Reshaping a nanobody against an Anoxybacillus protein

The target is an Anoxybacillus protein annotated as an inhibitor of the KinA sporulation pathway (predicted exonuclease), possibly just one domain of it.

Target sequence: MVQLTNAQFEMVQQYAALLDTIEEGFEYIEESFMNYERTQGDEILADIFEAFSRINQTNVQLSHLFAEEQEIVKHLQLFAGVLEEAFKLDGKLDDANFKQQVIQQQLSPAFQAWKLSIQQALKKYMEQ

Starting nanobody: QVQLQESGGGLVQAGGSLRLSCAASGNIFSRTAFGWYRQAPGKEREFVAAIFLFGSTKYADSVKGRFTISRDNAKNTVYLQMNSLKPEDTAVYYCASILTSYWGQGTQVTVSS

This is the structural model for those sequences.
């Protein structure tokens, strides 16, 4: 079991909190397709894409920190699958029907599945 | 421009209470979770509490039962109610938006014995 410094523990805590707020962000976006009172879906989506860049950077740091934990490293690498779904929207954000379809059927489910898997793999480092 | 502004810090006797406020501008309040963090001199910044977009909360073990985070959507403000304060709670307290990583400038809390 890797021993975390206080700074490393705080990094893992902030990473987990970021993943939770991204999940809430997708929930907001998905409701915004049917609820015109929720007007910030496009802004939240842009914020999520910037957060994906920060996740990618943090995943490199976590892969070095947990290099001896093969299961954690495998799940960190699987974030690439989430990015593949996000890239389907590149250059296509003005197509509202396509954007809705990709988010609802591909991107949000891929993020949720990945989030559950990495949080389970990191569980002993997040609640201790 | 997005700005987070903390207020409510000050000097208080051990056992006392303070309420911190974090006012959010730039229309980010409804877009992100918010957290309170603190940094004592010579120490790493540490997590204190978070409130998520739909209302769930998390707390550091060292503050559970003494601190309460809340939000007022009408005022675009997050609060940290701090009760039963101890000298080890002395720190600069920061508010941050978790999704977008904006940080306030901090407010000093000093708890004297």

All structures and binding effects here are computer predictions, not laboratory measurements. Residues are numbered sequentially along each chain, without an antibody numbering scheme.

The nanobody starts against a largely helical, acidic surface. Its CDR1 loop reaches target Thr21, Gln40 and Asp47, CDR2 lies along Asp20, Glu24 and Glu27, and CDR3 touches Ala17, Thr21, Asp47 and Arg54. Its framework meets target Glu10 and Gln14. Every edit is to the binder, and each variant is compared with the parent sequence, the best design so far.

1. Leu53 in CDR2 rests on target Glu24 and Tyr28, with a backbone hydrogen bond to Glu24. True or false: changing leucine 53 to methionine would favor binding. Result: true, the model says, and the edit stays. Met53 keeps the same contacts, while binder Asp61 picks up target Gln128. A flexible, unbranched chain may fit more easily, though the contacts reveal little.

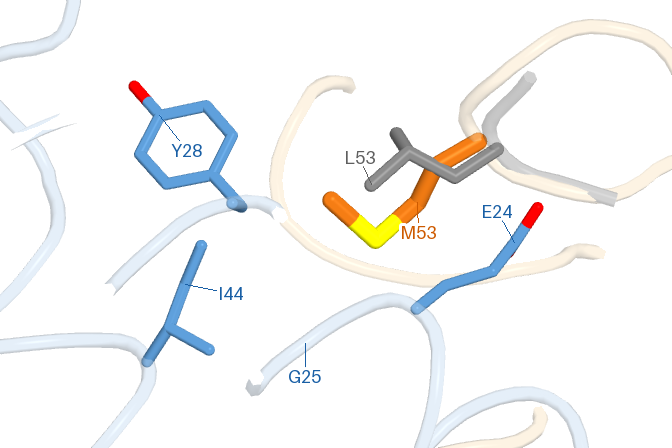
Leucine 53 to methionine near target Glu24 and Tyr28, with the old side chain gray, the new one orange and target residues blue. Only one of the repeated predictions is pictured each time, with dashes for its possible hydrogen bonds; the text goes by what most predictions agree on, which may be fewer bonds.

2. Ser30 hydrogen-bonds to target Gln40, Phe52 and Phe54 cover the patch around target Glu24, and Ile98 touches target Ala17 and Thr21. Would serine 30 to arginine, phenylalanine 52 to leucine, phenylalanine 54 to tryptophan and isoleucine 98 to tyrosine hurt binding? Result: yes, they are predicted to hurt badly. No reliable pose emerges. Three side chains grow, so crowding is possible, but no single edit can be blamed.

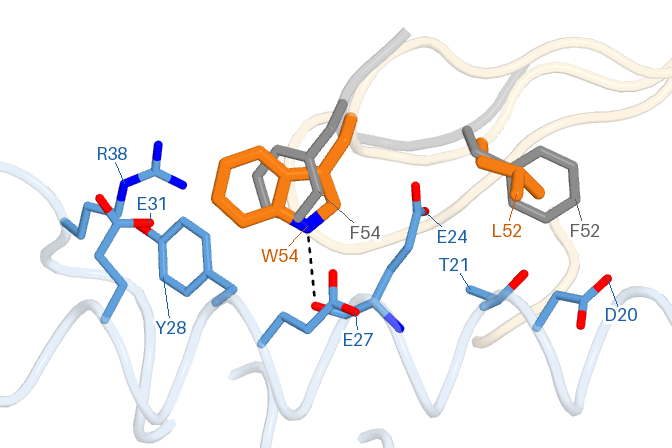
Phenylalanine 54 to tryptophan and phenylalanine 52 to leucine near target Asp20, Glu24 and Glu27.

3. Ser30 bonds to target Gln40, while Leu99 in CDR3 sits against target Thr21 and Asp47. After serine 30 to glycine and leucine 99 to phenylalanine, does the binder attach better? Result: no, predicted attachment is far poorer. The model cannot place it with confidence. Glycine gives up a hydroxyl, and the ring may be too broad for leucine's spot.

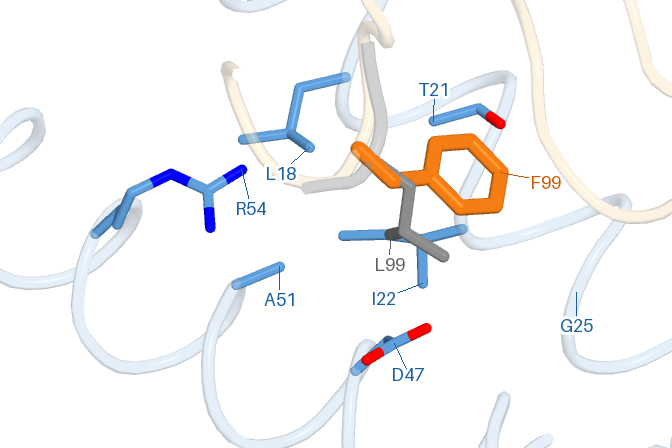
Leucine 99 to phenylalanine, laid onto the parent's pose, near target Thr21, Ile22 and Asp47.

4. In CDR2, Ser56 grazes target Glu24 and Lys58 forms a salt bridge with target Asp20. True or false: serine 56 to tyrosine with lysine 58 to asparagine would favor binding. Result: false; predicted binding falls sharply, with no dependable pose. Losing a positive charge beside acidic residues could be responsible, as could tyrosine's bulk.

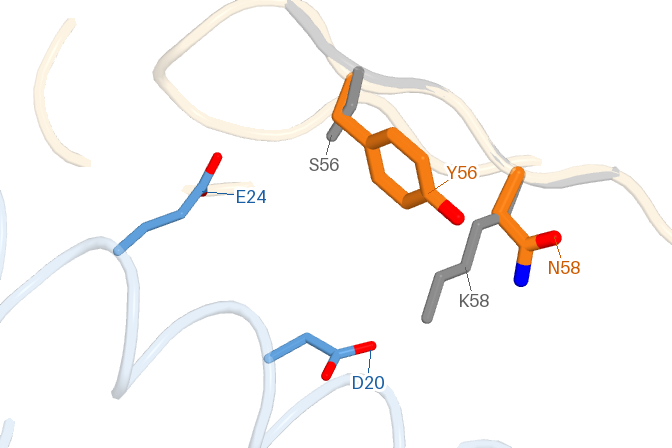
Lysine 58 to asparagine and serine 56 to tyrosine, laid onto the parent's pose, near target Asp20 and Glu24.

5. Phe52 lies on target Ala17, Asp20, Thr21 and Glu24, and Phe54 on target Glu24, Glu27, Tyr28 and Arg38. Would phenylalanine 52 to tyrosine and phenylalanine 54 to lysine hurt? Result: no, they should actually help, and both are carried forward. Tyr52 keeps most of the ring's contacts, and Lys54 forms salt bridges with target Glu27 and Glu31, though binder Asn27 loses its bond to target Gln40. Charge pairing is a plausible reason, but the tyrosine may contribute too.

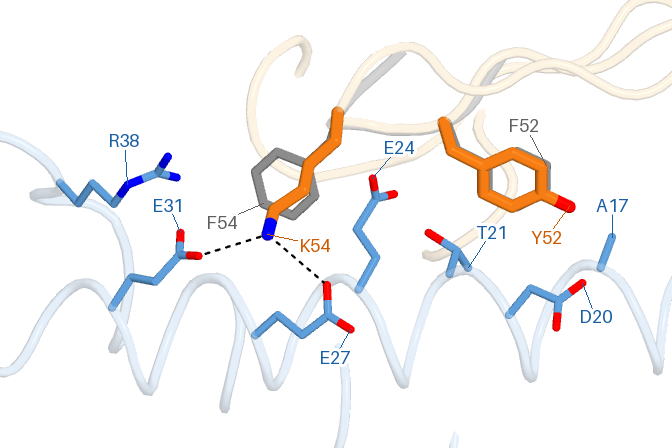
Phenylalanine 52 to tyrosine and phenylalanine 54 to lysine near target Asp20, Glu24, Glu27 and Glu31.

6. In CDR3, Thr100 touches target Asp47 and Ser101 just brushes target Arg54. Does the binder hold better after threonine 100 to valine and serine 101 to isoleucine? Result: no, it is expected to hold less well. Val100 still meets Asp47 and Ile101 leans on Arg54, but binder Ala33 loses its backbone bond to target Thr21. Greasy side chains may be poor partners for this charged patch.

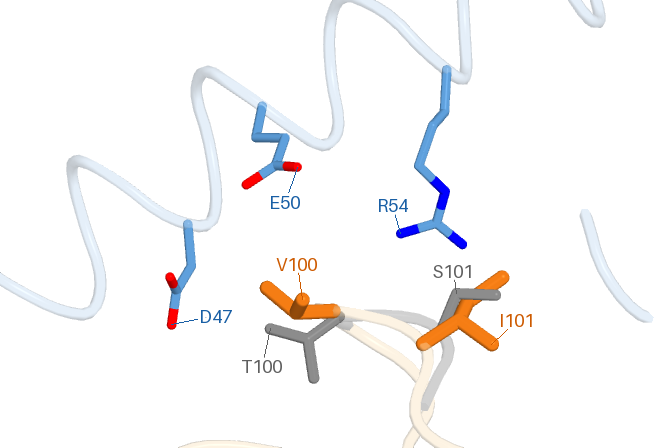
Threonine 100 to valine and serine 101 to isoleucine near target Asp47, Glu50 and Arg54.

7. Ser30 bonds to target Gln40, while Tyr52, Ile98 and Leu99 all touch target Thr21. True or false: serine 30 to glycine, tyrosine 52 to leucine, isoleucine 98 to methionine and leucine 99 to phenylalanine would favor binding. Result: false; the prediction is much worse and gives no trustworthy pose. The two edits of variant 3 recur here and may be enough to explain it.

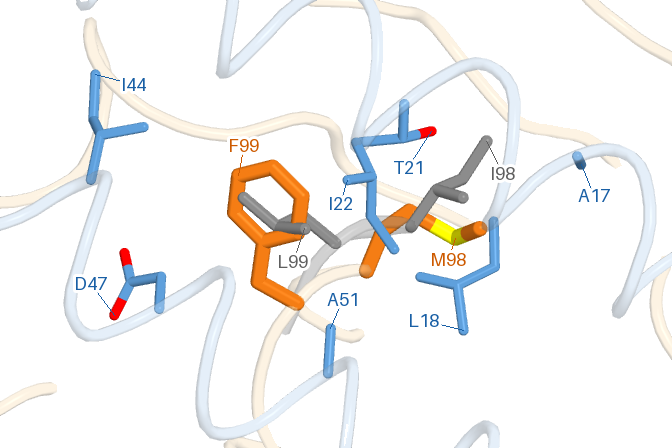
Leucine 99 to phenylalanine and isoleucine 98 to methionine near target Ala17, Leu18, Thr21 and Asp47.

8. Ala33 in CDR1 bonds through its backbone to target Thr21, and Leu99 nestles against target Thr21, Ile22 and Asp47. Would alanine 33 to leucine and leucine 99 to phenylalanine hurt? Result: yes, severely, by prediction. The binder's placement becomes uncertain. Both edits add bulk around Thr21, where room may be short. Phe99 is a recurring suspect, though it has not appeared alone.

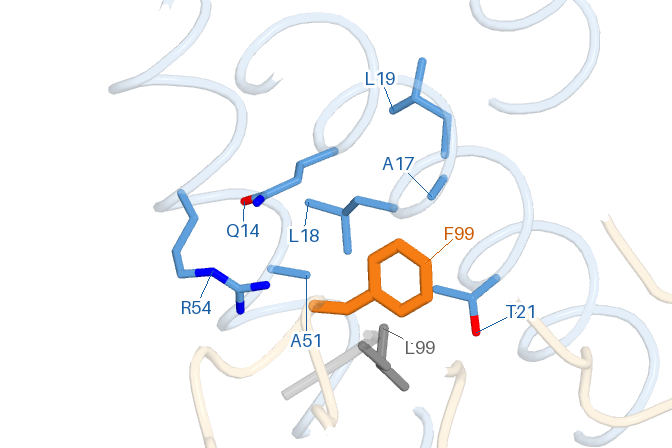
Leucine 99 to phenylalanine, laid onto the parent's pose, near target Leu18, Thr21 and Arg54.

9. Phe29 has no stable target contact, Thr32 skims target Thr21, Ala33 bonds to it, and Ser101 brushes target Arg54. Is attachment better after phenylalanine 29 to valine, threonine 32 to asparagine, alanine 33 to serine and serine 101 to aspartate? Result: yes, the model prefers this variant, and all four edits join the parent sequence. Ser33 hydrogen-bonds to Thr21 and fits against it, while Val29 and Asn32 make no lasting target contact. Asp101 rests on Arg54, where its negative charge may help, although no salt bridge appears. Binder Arg31 gains a bond to target Gln40, and Lys54 lets go of target Glu31. The credit cannot be divided.

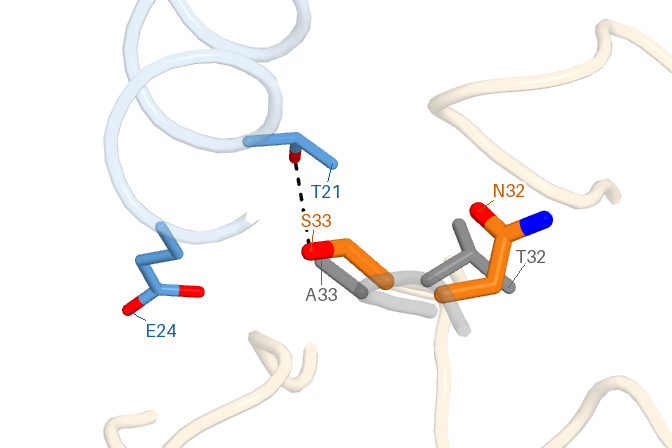
Alanine 33 to serine and threonine 32 to asparagine near target Thr21 and Glu24.

10. Ser30 bonds to target Gln40, Tyr52 covers target Ala17 and Asp20, Lys54 pairs with target Glu27, and Ile98 touches target Ala17 and Leu18. True or false: serine 30 to alanine, tyrosine 52 to methionine, lysine 54 to arginine and isoleucine 98 to leucine would favor binding. Result: false; predicted binding weakens. Arg54 of the binder bridges target Glu27 and Glu31, and Met52 meets target Asp20 and Thr21. But Ala30 loses Gln40, Leu98 makes only glancing contacts, and binder Phe47 loses its backbone bond to target Glu10. These losses may outweigh the added salt bridge.

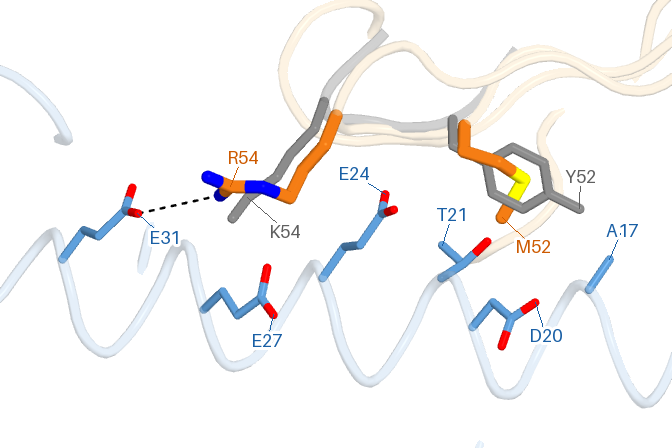
Lysine 54 to arginine and tyrosine 52 to methionine near target Asp20, Thr21, Glu27 and Glu31.

11. Asn27 only skims target Gln40, while Ser33 bonds to target Thr21. Would asparagine 27 to serine and serine 33 to histidine hurt? Result: yes, the predicted loss is large. Both new residues keep their predecessors' contacts, yet binder Arg31 parts from target Gln40 and Phe47 loses its bond to target Glu10. The larger histidine may nudge the binder out of position.

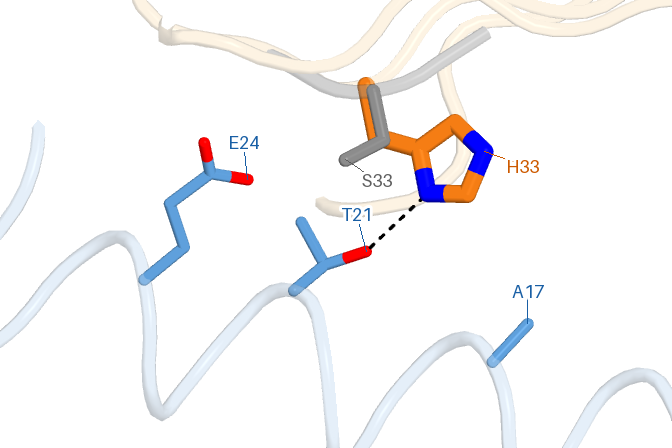
Serine 33 to histidine near target Ala17, Thr21 and Glu24.

12. Tyr52 lies on target Ala17 and Asp20, and Met53 on target Glu24 and Gly25. Does the binder stick better after tyrosine 52 to phenylalanine and methionine 53 to serine? Result: no, it is modelled as far worse, without a credible pose. Earlier parents accommodated Phe52, so suspicion falls on serine, which may be too short to fill methionine's place.

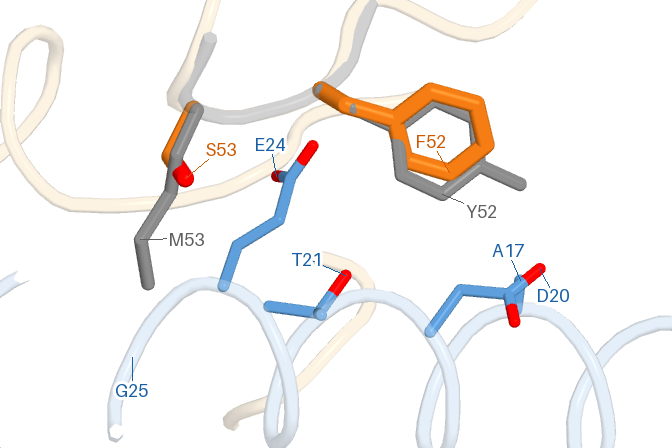
Tyrosine 52 to phenylalanine and methionine 53 to serine, laid onto the parent's pose, near target Asp20, Glu24 and Gly25.

13. Leu99 touches target Thr21, Asp47 and Ile48, and its backbone bonds to target Arg54. True or false: leucine 99 to isoleucine would favor binding. Result: false; this lone edit is predicted to disfavor it strongly. Ile99 keeps those contacts and adds target Leu18 and Ile22, so the contacts do not explain the drop. Branching nearer the backbone may strain the loop.

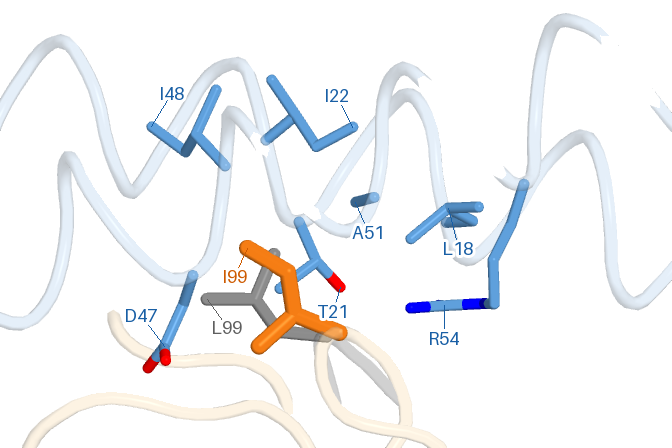
Leucine 99 to isoleucine near target Leu18, Thr21, Ile22, Asp47 and Ile48.

14. Ser33 bonds to target Thr21, and Ser56 grazes target Glu24. Would serine 33 to alanine and serine 56 to threonine hurt? Result: no, the model sees little difference, and the parent sequence stays. Ala33 touches Thr21 without the hydrogen bond, Thr56 has no steady partner, and binder Lys58 regains its salt bridge with target Asp20. Small size at 33 may matter more than the hydroxyl.

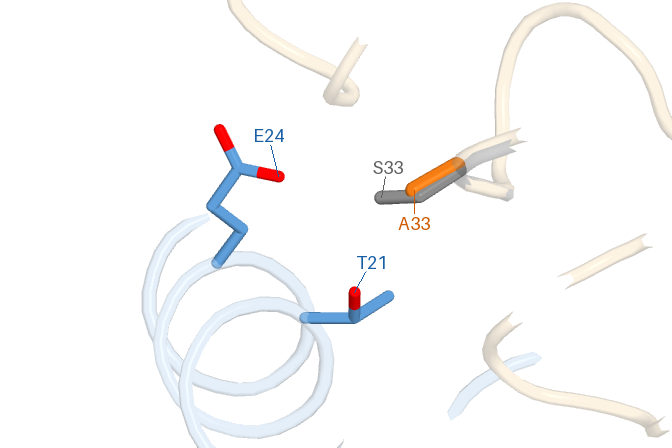
Serine 33 to alanine near target Thr21 and Glu24.

15. Lys54 pairs with target Glu27, and Leu99 sits among target Thr21, Asp47 and Ile48. Is attachment better after lysine 54 to arginine and leucine 99 to glutamine? Result: no, it is predicted to be much poorer. The binder adopts a different pose, with its Arg54 bridging target Glu43 and Asp47 and its Gln99 against target Glu24. Arginine stayed at the original patch in variant 10, suggesting that losing the hydrophobic leucine drives the move.

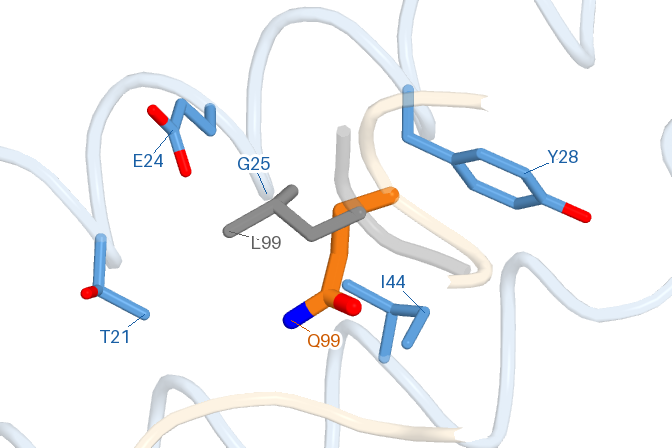
Leucine 99 to glutamine, with the old binder laid onto the new pose, near target Thr21, Glu24 and Tyr28.

The best design overall is variant 9, which also carries the edits of variants 1 and 5. It is predicted to bind far better than the start, with a confidently modelled interface.

Final nanobody: QVQLQESGGGLVQAGGSLRLSCAASGNIVSRNSFGWYRQAPGKEREFVAAIYMKGSTKYADSVKGRFTISRDNAKNTVYLQMNSLKPEDTAVYYCASILTDYWGQGTQVTVSS

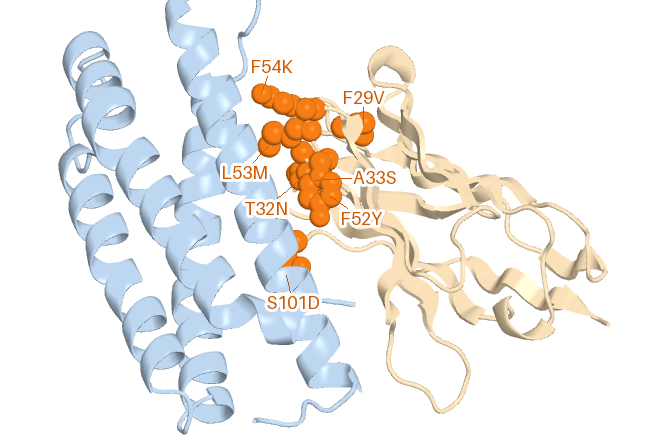
The final complex, with the target pale blue, the binder pale orange and side chains that differ from the start as orange spheres.

So what does this target want? The predictions favor leucine at binder position 99, between target Thr21, Asp47 and Ile48, with Ile98 beside it on target Ala17 and Leu18. In CDR2 they favor an aromatic ring at 52, methionine at 53 and lysine at 54, facing target Glu27. In CDR1 they favor serine or alanine at 33, with Ser30 and Arg31 holding target Gln40 and Arg31 also pairing with target Asp47. Polar residues at 100 and 101 suit the charged patch of target Asp47 and Arg54.

The predictions argue against replacing Leu99, even with isoleucine, and against bulk at 33, serine at 53 or a greasy pair at 100 and 101. Only the edits to methionine 53 and isoleucine 99 were tried alone, so the other preferences are inferred from combinations.